User: The target is a superfamily II DNA and RNA helicase from Vibrio, possibly just one domain, and the binder is a nanobody.

Target: MHFNTTYDSTPANLAHHLMSDNSFSLLAKASAAPKWVLFTAQTELPERDYFVKHHVECEKVVQLKPSNQHNEMEVVIRALTNGNASAVVASDNFDANAKAQLLSLAERSNCCLIFTGTTKALLH

Starting nanobody: QVQLQESGGGLVQAGGSLRLSCAASGSISRILSMGWYRQAPGKEREFVATIFSGGSTNYADSVKGRFTISRDNAKNTVYLQMNSLKPEDTAVYYCAVLGLVRDSYGLAEEYWGQGTQVTVSS

Co-folded model of the target and the binder:
Amino acid sequence: MHFNTTYDSTPANLAHHLMSDNSFSLLAKASAAPKWVLFTAQTELPERDYFVKHHVECEKVVQLKPSNQHNEMEVVIRALTNGNASAVVASDNFDANAKAQLLSLAERSNCCLIFTGTTKALLH
Amino acid sequence: QVQLQESGGGLVQAGGSLRLSCAASGSISRILSMGWYRQAPGKEREFVATIFSGGSTNYADSVKGRFTISRDNAKNTVYLQMNSLKPEDTAVYYCAVLGLVRDSYGLAEEYWGQGTQVTVSS
């Protein structure tokens, strides 16, 4: 198996705690499609070992570079609608109404959408 | 560093056809997908079509059966064949490319063209 290594590995990376086993299972299913698993620039990537552990095809996982022209809401809407992604992982920095609208859009687009916090909150 | 060269826009009568092209050049280590968006005056930019590096395609419902996206891998060029055009298709059409950046693993960037005007008259 030839993997493109898509992550920086760090000894103190706790990002795997930001996502449940169920979320990893959803990403594994999404990674089997001929589309990308997209993490927004505002999210923290788990280490590669956790994707492998949960059977996520790591070569399908990419993180978007920060955009100077578009906020995270616009990036998520575009990713959900443009067919680039089978799953989108976004920050938890949306109010409840925005999350409901994005989840509704994801459902209509046959795209998995997951919201995730930050490891700073875990360490407090 | 990455340049997108769009061509093929113009004025056409309803029922006519146009073919848009977009060539990607510059420092992209790998193109993940290429696609088209459009923006009509006073409206939000909307998705039109995408083609993935493996050849699979996706279309907005409003263009299915009328538009065809295709790709020339040797030229890093994406095409949008637009048939049975309607006045509602009038918009600025933007090429977009999702690519891995050369100096980062797993980091992707979305690049945009300048847009080309398509006007469909009755």

Where do they meet?

Model: The site spans target strand residues Trp36 and Val61 to Leu64, helix residues Arg78 and Asn82, and adjoining loops. The nanobody's CDR3 pairs with the backbone of target Gln63 and Lys65, CDR1 and CDR2 lie near target Trp36 and Asn84, and framework aromatics cover the helix. Numbering is sequential along each chain, not an antibody scheme. All structures and binding changes here are computed rather than measured.

User: Binder Leu32 rests on target Trp36 and Val62, while binder Ala108 touches Val62 and pairs with the Gln63 and Lys65 backbone. Determine whether binding rises after L32V+A108T.

Model: No, predicted binding falls sharply, and no reliable pose emerges. Branching near the backbone may fit poorly at either position. The starting design remains the current lead.

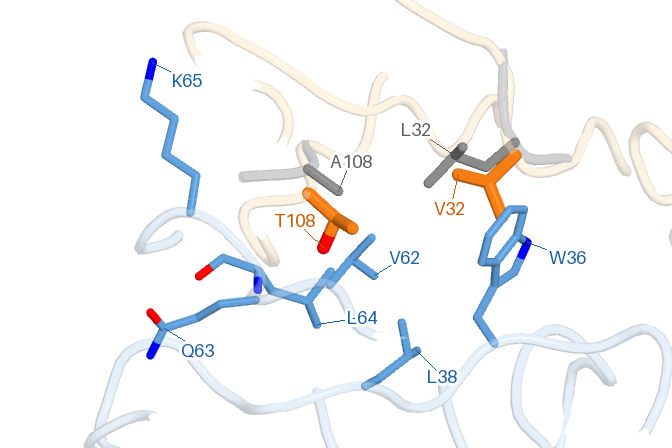
L32V+A108T overlaid on the earlier pose near target Trp36 and Val62, with old side chains gray, new ones orange and target residues blue. These views use one predicted model apiece and draw its polar contacts as dashes; a bond that most other predictions lack is treated as absent in the text.

User: Binder Thr50 hydrogen-bonds to the target's Asn82 backbone, and binder Glu110 forms a salt bridge with target Arg78. Can you tell me whether T50S+E110Q damages the interface?

Model: Yes, binding is predicted to suffer badly. The candidate cannot be placed confidently, perhaps because it loses glutamate's charge, threonine's methyl group, or both.

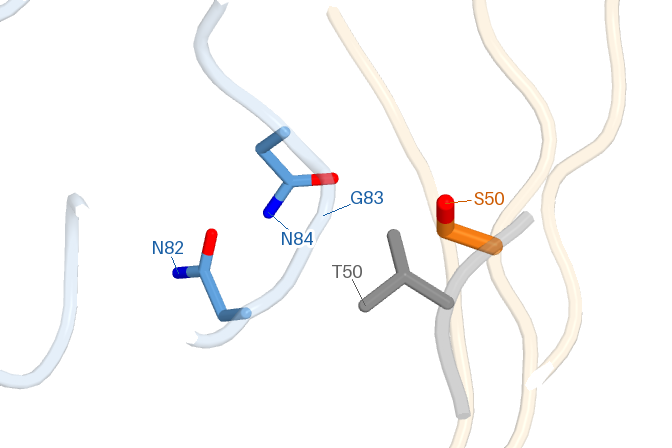
T50S beside target Asn82, Gly83 and Asn84.

User: Binder Asn58 grazes target Asn82 and Gly83, and binder Gly106 shares a backbone hydrogen bond with target Gln63. Does N58S+G106S bind less well than the current lead?

Model: No, it is predicted to bind better, and becomes the current lead. Ser106 keeps the backbone bond, Ser58 brushes target Lys35 and Gly83, and binder Glu110 gains a hydrogen bond to target Asn82. These small shifts do not clearly explain the gain.

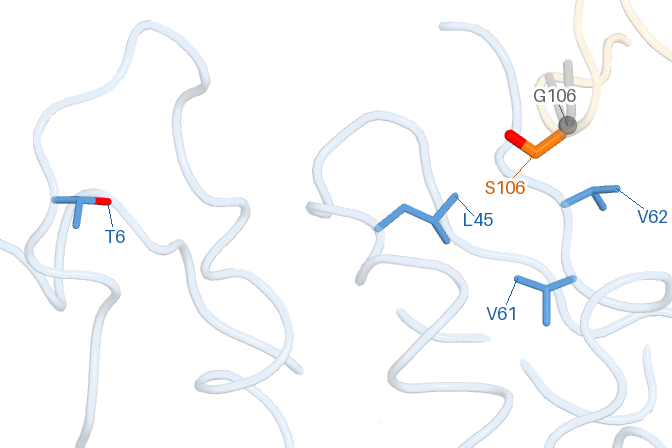
G106S near target Leu45, Val61 and Val62.

User: Binder Phe52 lies against target Lys35, Trp36 and Asn84, while binder Arg102 has no lasting contact. Determine whether binding rises after F52R+R102E.

Model: Yes, predicted binding rises greatly, and both replacements carry forward. Arg52 keeps that packing and hydrogen-bonds to the backbone of target Pro34 and Gly83, plausibly because its guanidinium suits exposed loop carbonyls. Glu102 makes no stable contact, though its charge could contribute.

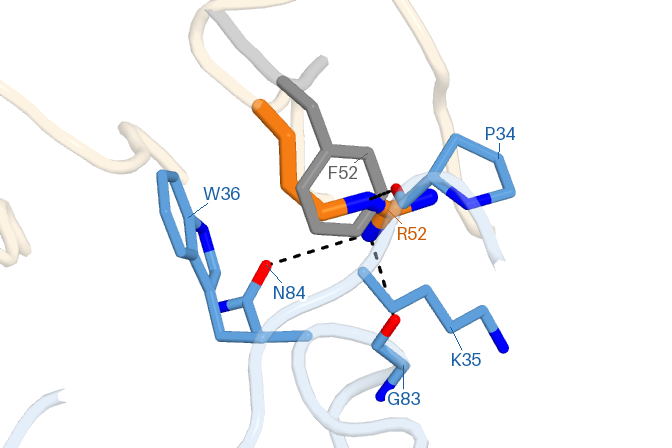
F52R among target Pro34, Lys35, Trp36 and Gly83.

User: Binder Ser56 touches target Pro34 and hydrogen-bonds to its backbone, and binder Ser106 pairs with target Gln63. Would S56F+S106W damage the interface?

Model: No, binding is expected to benefit, making this the current lead. Phe56 gives up the hydrogen bond but still touches Pro34. Trp106 keeps its backbone pairing and adds packing against target Leu45 and Gln63. Burying more nonpolar surface may help, although neither replacement is tested alone.

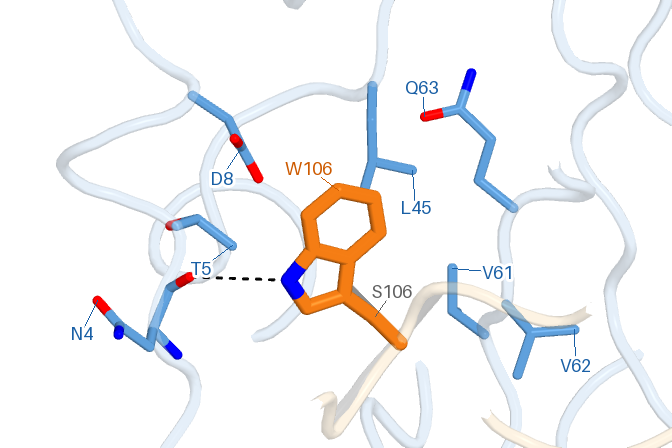
S106W beside target Leu45 and Gln63.

User: Binder Trp106 covers target Leu45 and Gln63, and binder Ala108 meets target Val62. Does W106H+A108F bind less well than the current lead?

Model: Yes, far less well in the prediction, with no dependable pose. Phenylalanine may crowd the paired backbones, and histidine offers less nonpolar surface than tryptophan.

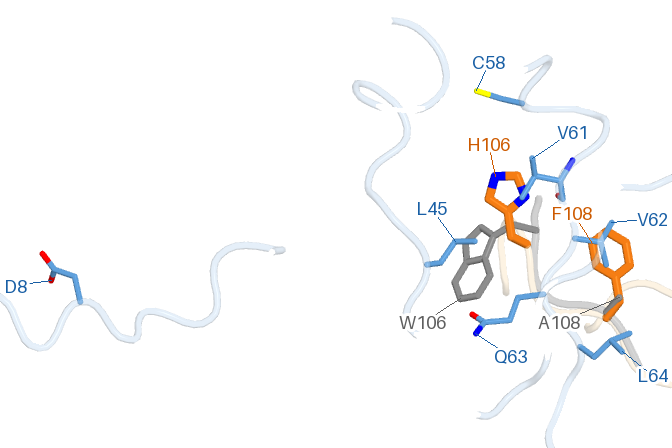
W106H+A108F near target Leu45, Val62 and Gln63.

User: Binder Leu32 packs against target Trp36 and Val62, now with a backbone hydrogen bond to Trp36. Binder Leu107 leans on target Lys65. Determine whether binding rises after L32I+L107I.

Model: No, modelled binding falls. Both isoleucines keep their packing partners, and binder Trp106 even gains some, but the hydrogen bond to Trp36 disappears. Altered branching at position 32 may be responsible.

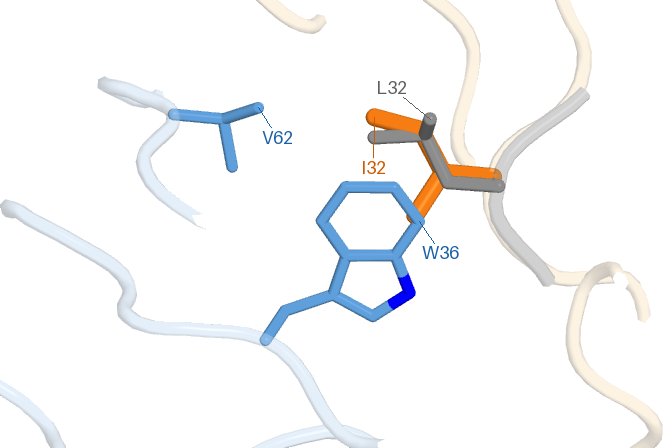
L32I against target Trp36 and Val62.

User: Binder Thr50 bonds to the target backbone at Asn82, as binder Ala108 does at Gln63 and Lys65. Could you tell me whether T50I+A108S harms the interface?

Model: Yes, predicted binding suffers severely, leaving the pose uncertain. Isoleucine lacks threonine's hydroxyl, and serine brings a polar group near target Val62, so either could be costly.

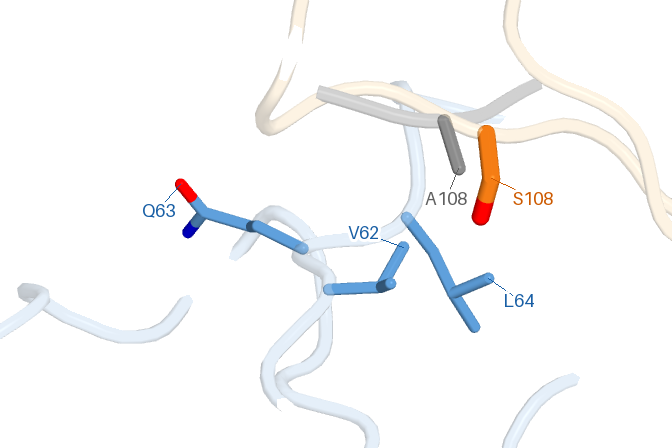
A108S beside target Val62, Gln63 and Leu64.

User: Binder Leu107 touches target Lys65, and binder Glu110 pairs with target Arg78. Does L107D+E110D bind less well than the current lead?

Model: Yes, it is predicted to bind much less well, without a convincing pose. Although both target partners are positive, Asp110 may be too short for the salt bridge, and Asp107 may sacrifice packing.

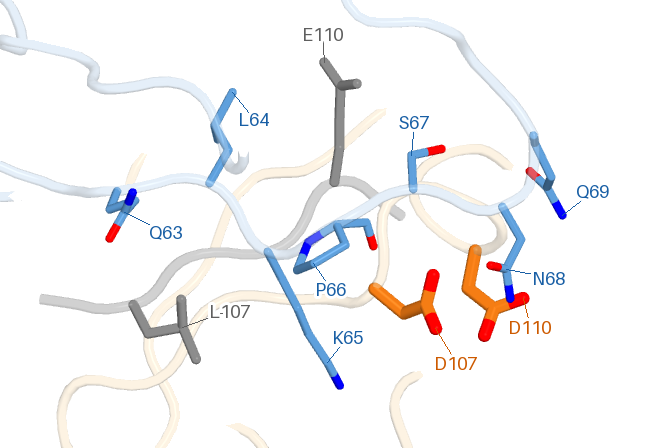
L107D+E110D overlaid on the earlier pose near target Gln63 and Lys65.

User: Binder Arg30 just reaches target Trp36, and binder Trp106 rests on target Leu45 and Gln63. Determine whether binding rises after R30W+W106V.

Model: No, computed binding falls. Trp30 finds no steady partner, while Val106 keeps the backbone bond and the Leu45 contact but stops packing against Gln63. Valine probably covers too little of this patch.

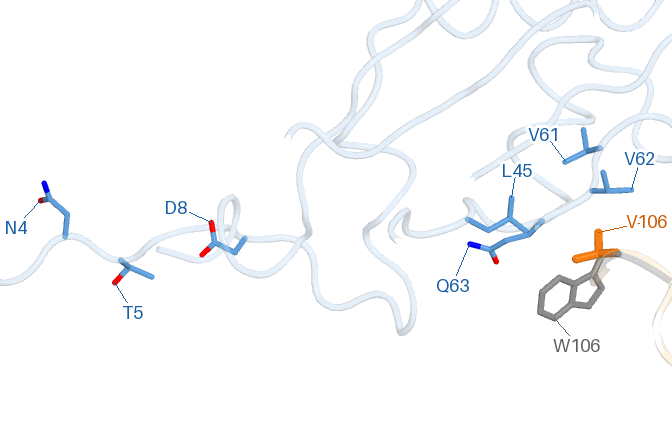
W106V near target Leu45 and Gln63.

User: Binder Arg52 bonds to the backbone of target Pro34 and Gly83, and binder Ala108 sits against target Val62. Would R52K+A108T damage the interface?

Model: Yes, binding is expected to suffer greatly, and no trustworthy pose results. Lysine may be unable to bridge both loops, and threonine may disturb CDR3's backbone pairing.

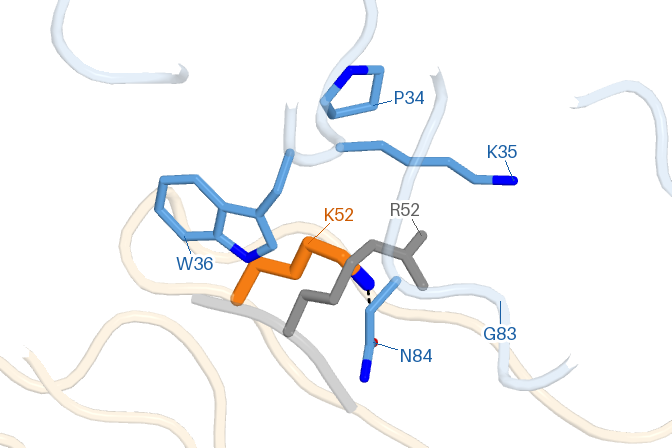
R52K near target Pro34, Gly83 and Asn84.

User: Binder Phe56 touches target Pro34, and binder Glu109 forms a salt bridge with target Lys65. Does F56I+E109Q bind less well than the current lead?

Model: No, it is predicted to bind about as well, so the lead stands. Both new residues keep the packing, but the salt bridge goes. Neither that charge pair nor the aromatic ring appears essential.

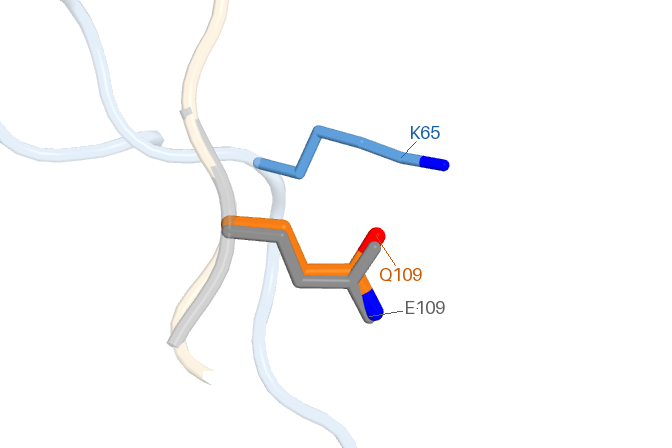
E109Q beside target Lys65.

User: Binder Leu32 nestles against target Trp36 and Val62, and binder Ser53 skims Trp36. Determine whether binding rises after L32F+S53Y.

Model: No, predicted binding drops steeply. Phe32 keeps both partners but loses the backbone hydrogen bond, Tyr53 makes no lasting contact, and binder Tyr37 stops packing against target Asn82. The added bulk may shift the nanobody's seating.

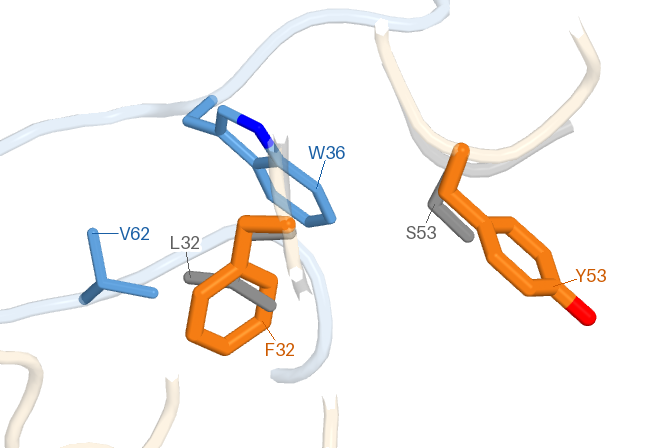
L32F+S53Y near target Trp36 and Val62.

User: With binder Leu32 on target Trp36 and Val62, and binder Thr50 bonded to target Asn82, can you tell me whether L32S+T50I damages the interface?

Model: Yes, modelled binding suffers heavily, with no clear placement. The likely costs are lost hydrophobic packing at position 32 and a lost hydroxyl at 50.

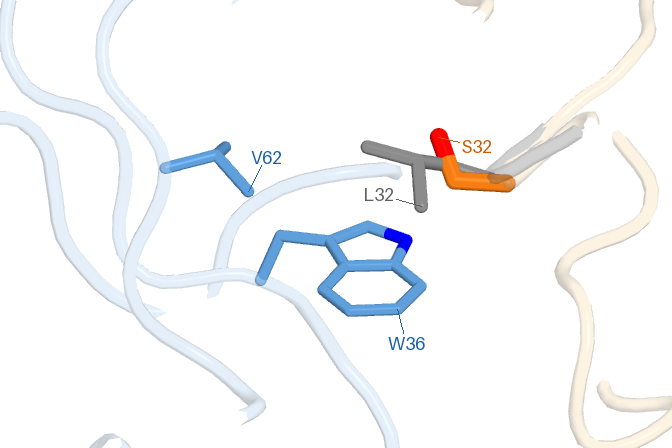
L32S overlaid on the earlier pose beside target Trp36 and Val62.

User: Binder Thr50 holds the target's Asn82 backbone, and binder Phe56 meets target Pro34. Does T50V+F56L bind less well than the current lead?

Model: Yes, less well by prediction. Leu56 still touches Pro34, while Val50 contacts target Gly83 and loses the hydrogen bond. Since valine closely matches threonine's shape, the missing hydroxyl is the likelier cause.

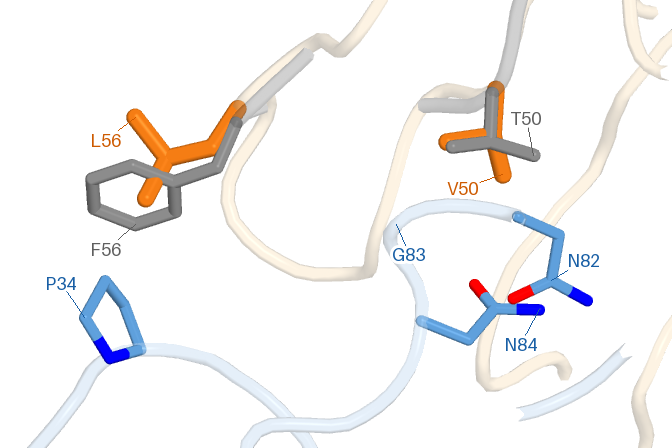
T50V+F56L near target Pro34, Asn82 and Gly83.

User: Binder Leu100 lightly brushes target Val62, and binder Tyr105 has no consistent contact. Determine whether binding rises after L100E+Y105H.

Model: No, it is predicted to fall. Glu100 has no stable partner, His105 grazes target Val61, and binder Trp106 adds packing with target Phe51 and Val61. These contacts leave the decline unexplained.

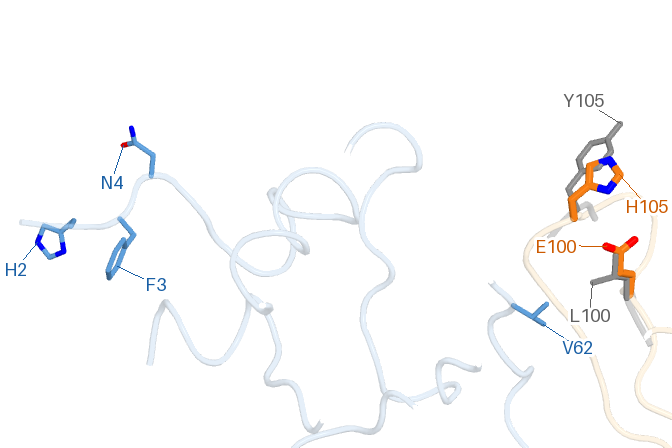
L100E+Y105H near target Phe3, Asn4 and Val62.

User: Binder Arg52 bridges target Pro34 and Gly83, and binder Glu110 pairs with target Arg78. Would R52H+E110V harm the interface?

Model: Yes, computed binding suffers. His52 keeps the Pro34 hydrogen bond and packs against that stretch, but misses Gly83, while Val110 loses Arg78. Either missing polar link could account for the drop.

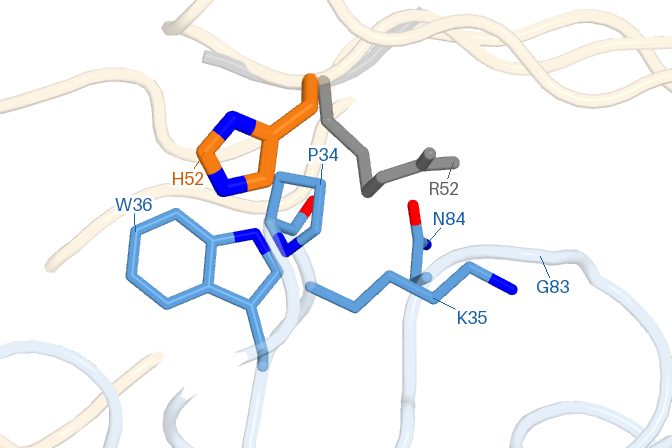
R52H among target Pro34, Lys35, Trp36 and Gly83.

User: Binder Phe56 rests on target Pro34, and binder Leu107 on target Lys65. Does F56D+L107H bind less well than the current lead?

Model: No, predicted binding is about level, and the lead is kept. Asp56 still touches Pro34, and His107 switches to packing and hydrogen bonding with target Gln63. Binder Arg52 trades its Pro34 bond for one to target Asn84, so gains and losses may cancel.

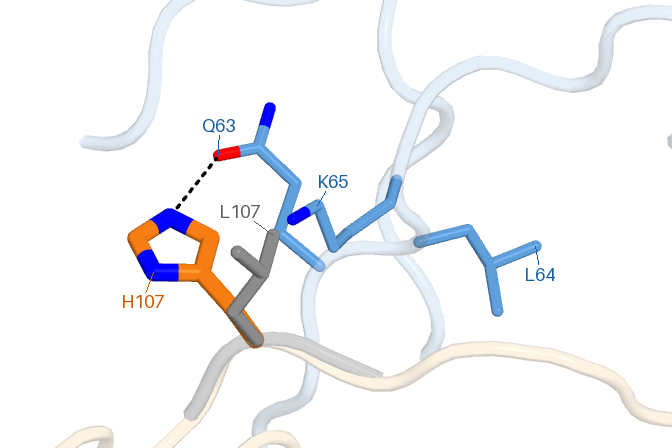
L107H beside target Gln63, Leu64 and Lys65.

User: Which design is best overall?

Model: The one carrying F52R+S56F+N58S+R102E+G106W, which has a confidently modelled interface and far better predicted binding than the start.

Final nanobody: QVQLQESGGGLVQAGGSLRLSCAASGSISRILSMGWYRQAPGKEREFVATIRSGGFTSYADSVKGRFTISRDNAKNTVYLQMNSLKPEDTAVYYCAVLGLVEDSYWLAEEYWGQGTQVTVSS

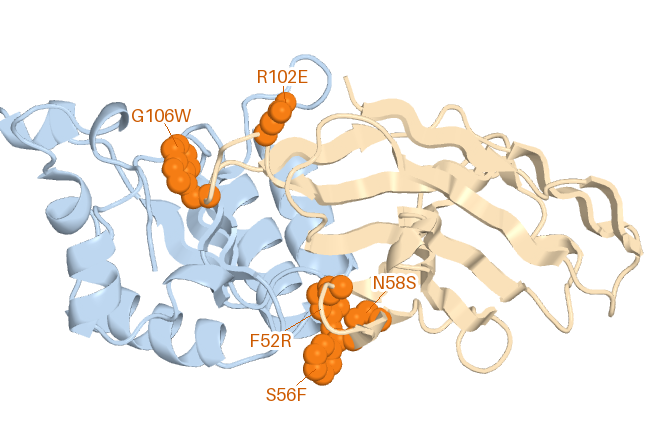
The final complex, with the target pale blue, the binder pale orange and side chains that differ from the start as orange spheres.

User: What does this target want from a binder?

Model: The predictions favor a CDR3 that pairs with the backbone of target Gln63 and Lys65, with a small alanine at binder position 108 and a broad tryptophan at 106 covering target Leu45. They also favor binder Leu32 against target Trp36 and Val62, binder Thr50 bonding to target Asn82, and binder Arg52 bridging target Pro34 and Gly83. At the helix, binder Glu110 pairs with target Arg78, alongside the framework aromatics Tyr37, Phe47 and Trp112, which no candidate varies.

Binder positions 56 and 109 look tolerant, and 107 appears to accept histidine. The predictions argue against enlarging the binder's Ala108, reshaping Leu32 or Thr50, shrinking Trp106, or giving up the reach and charge of Arg52 and Glu110. Because every candidate combines two replacements, each single-position preference remains an inference.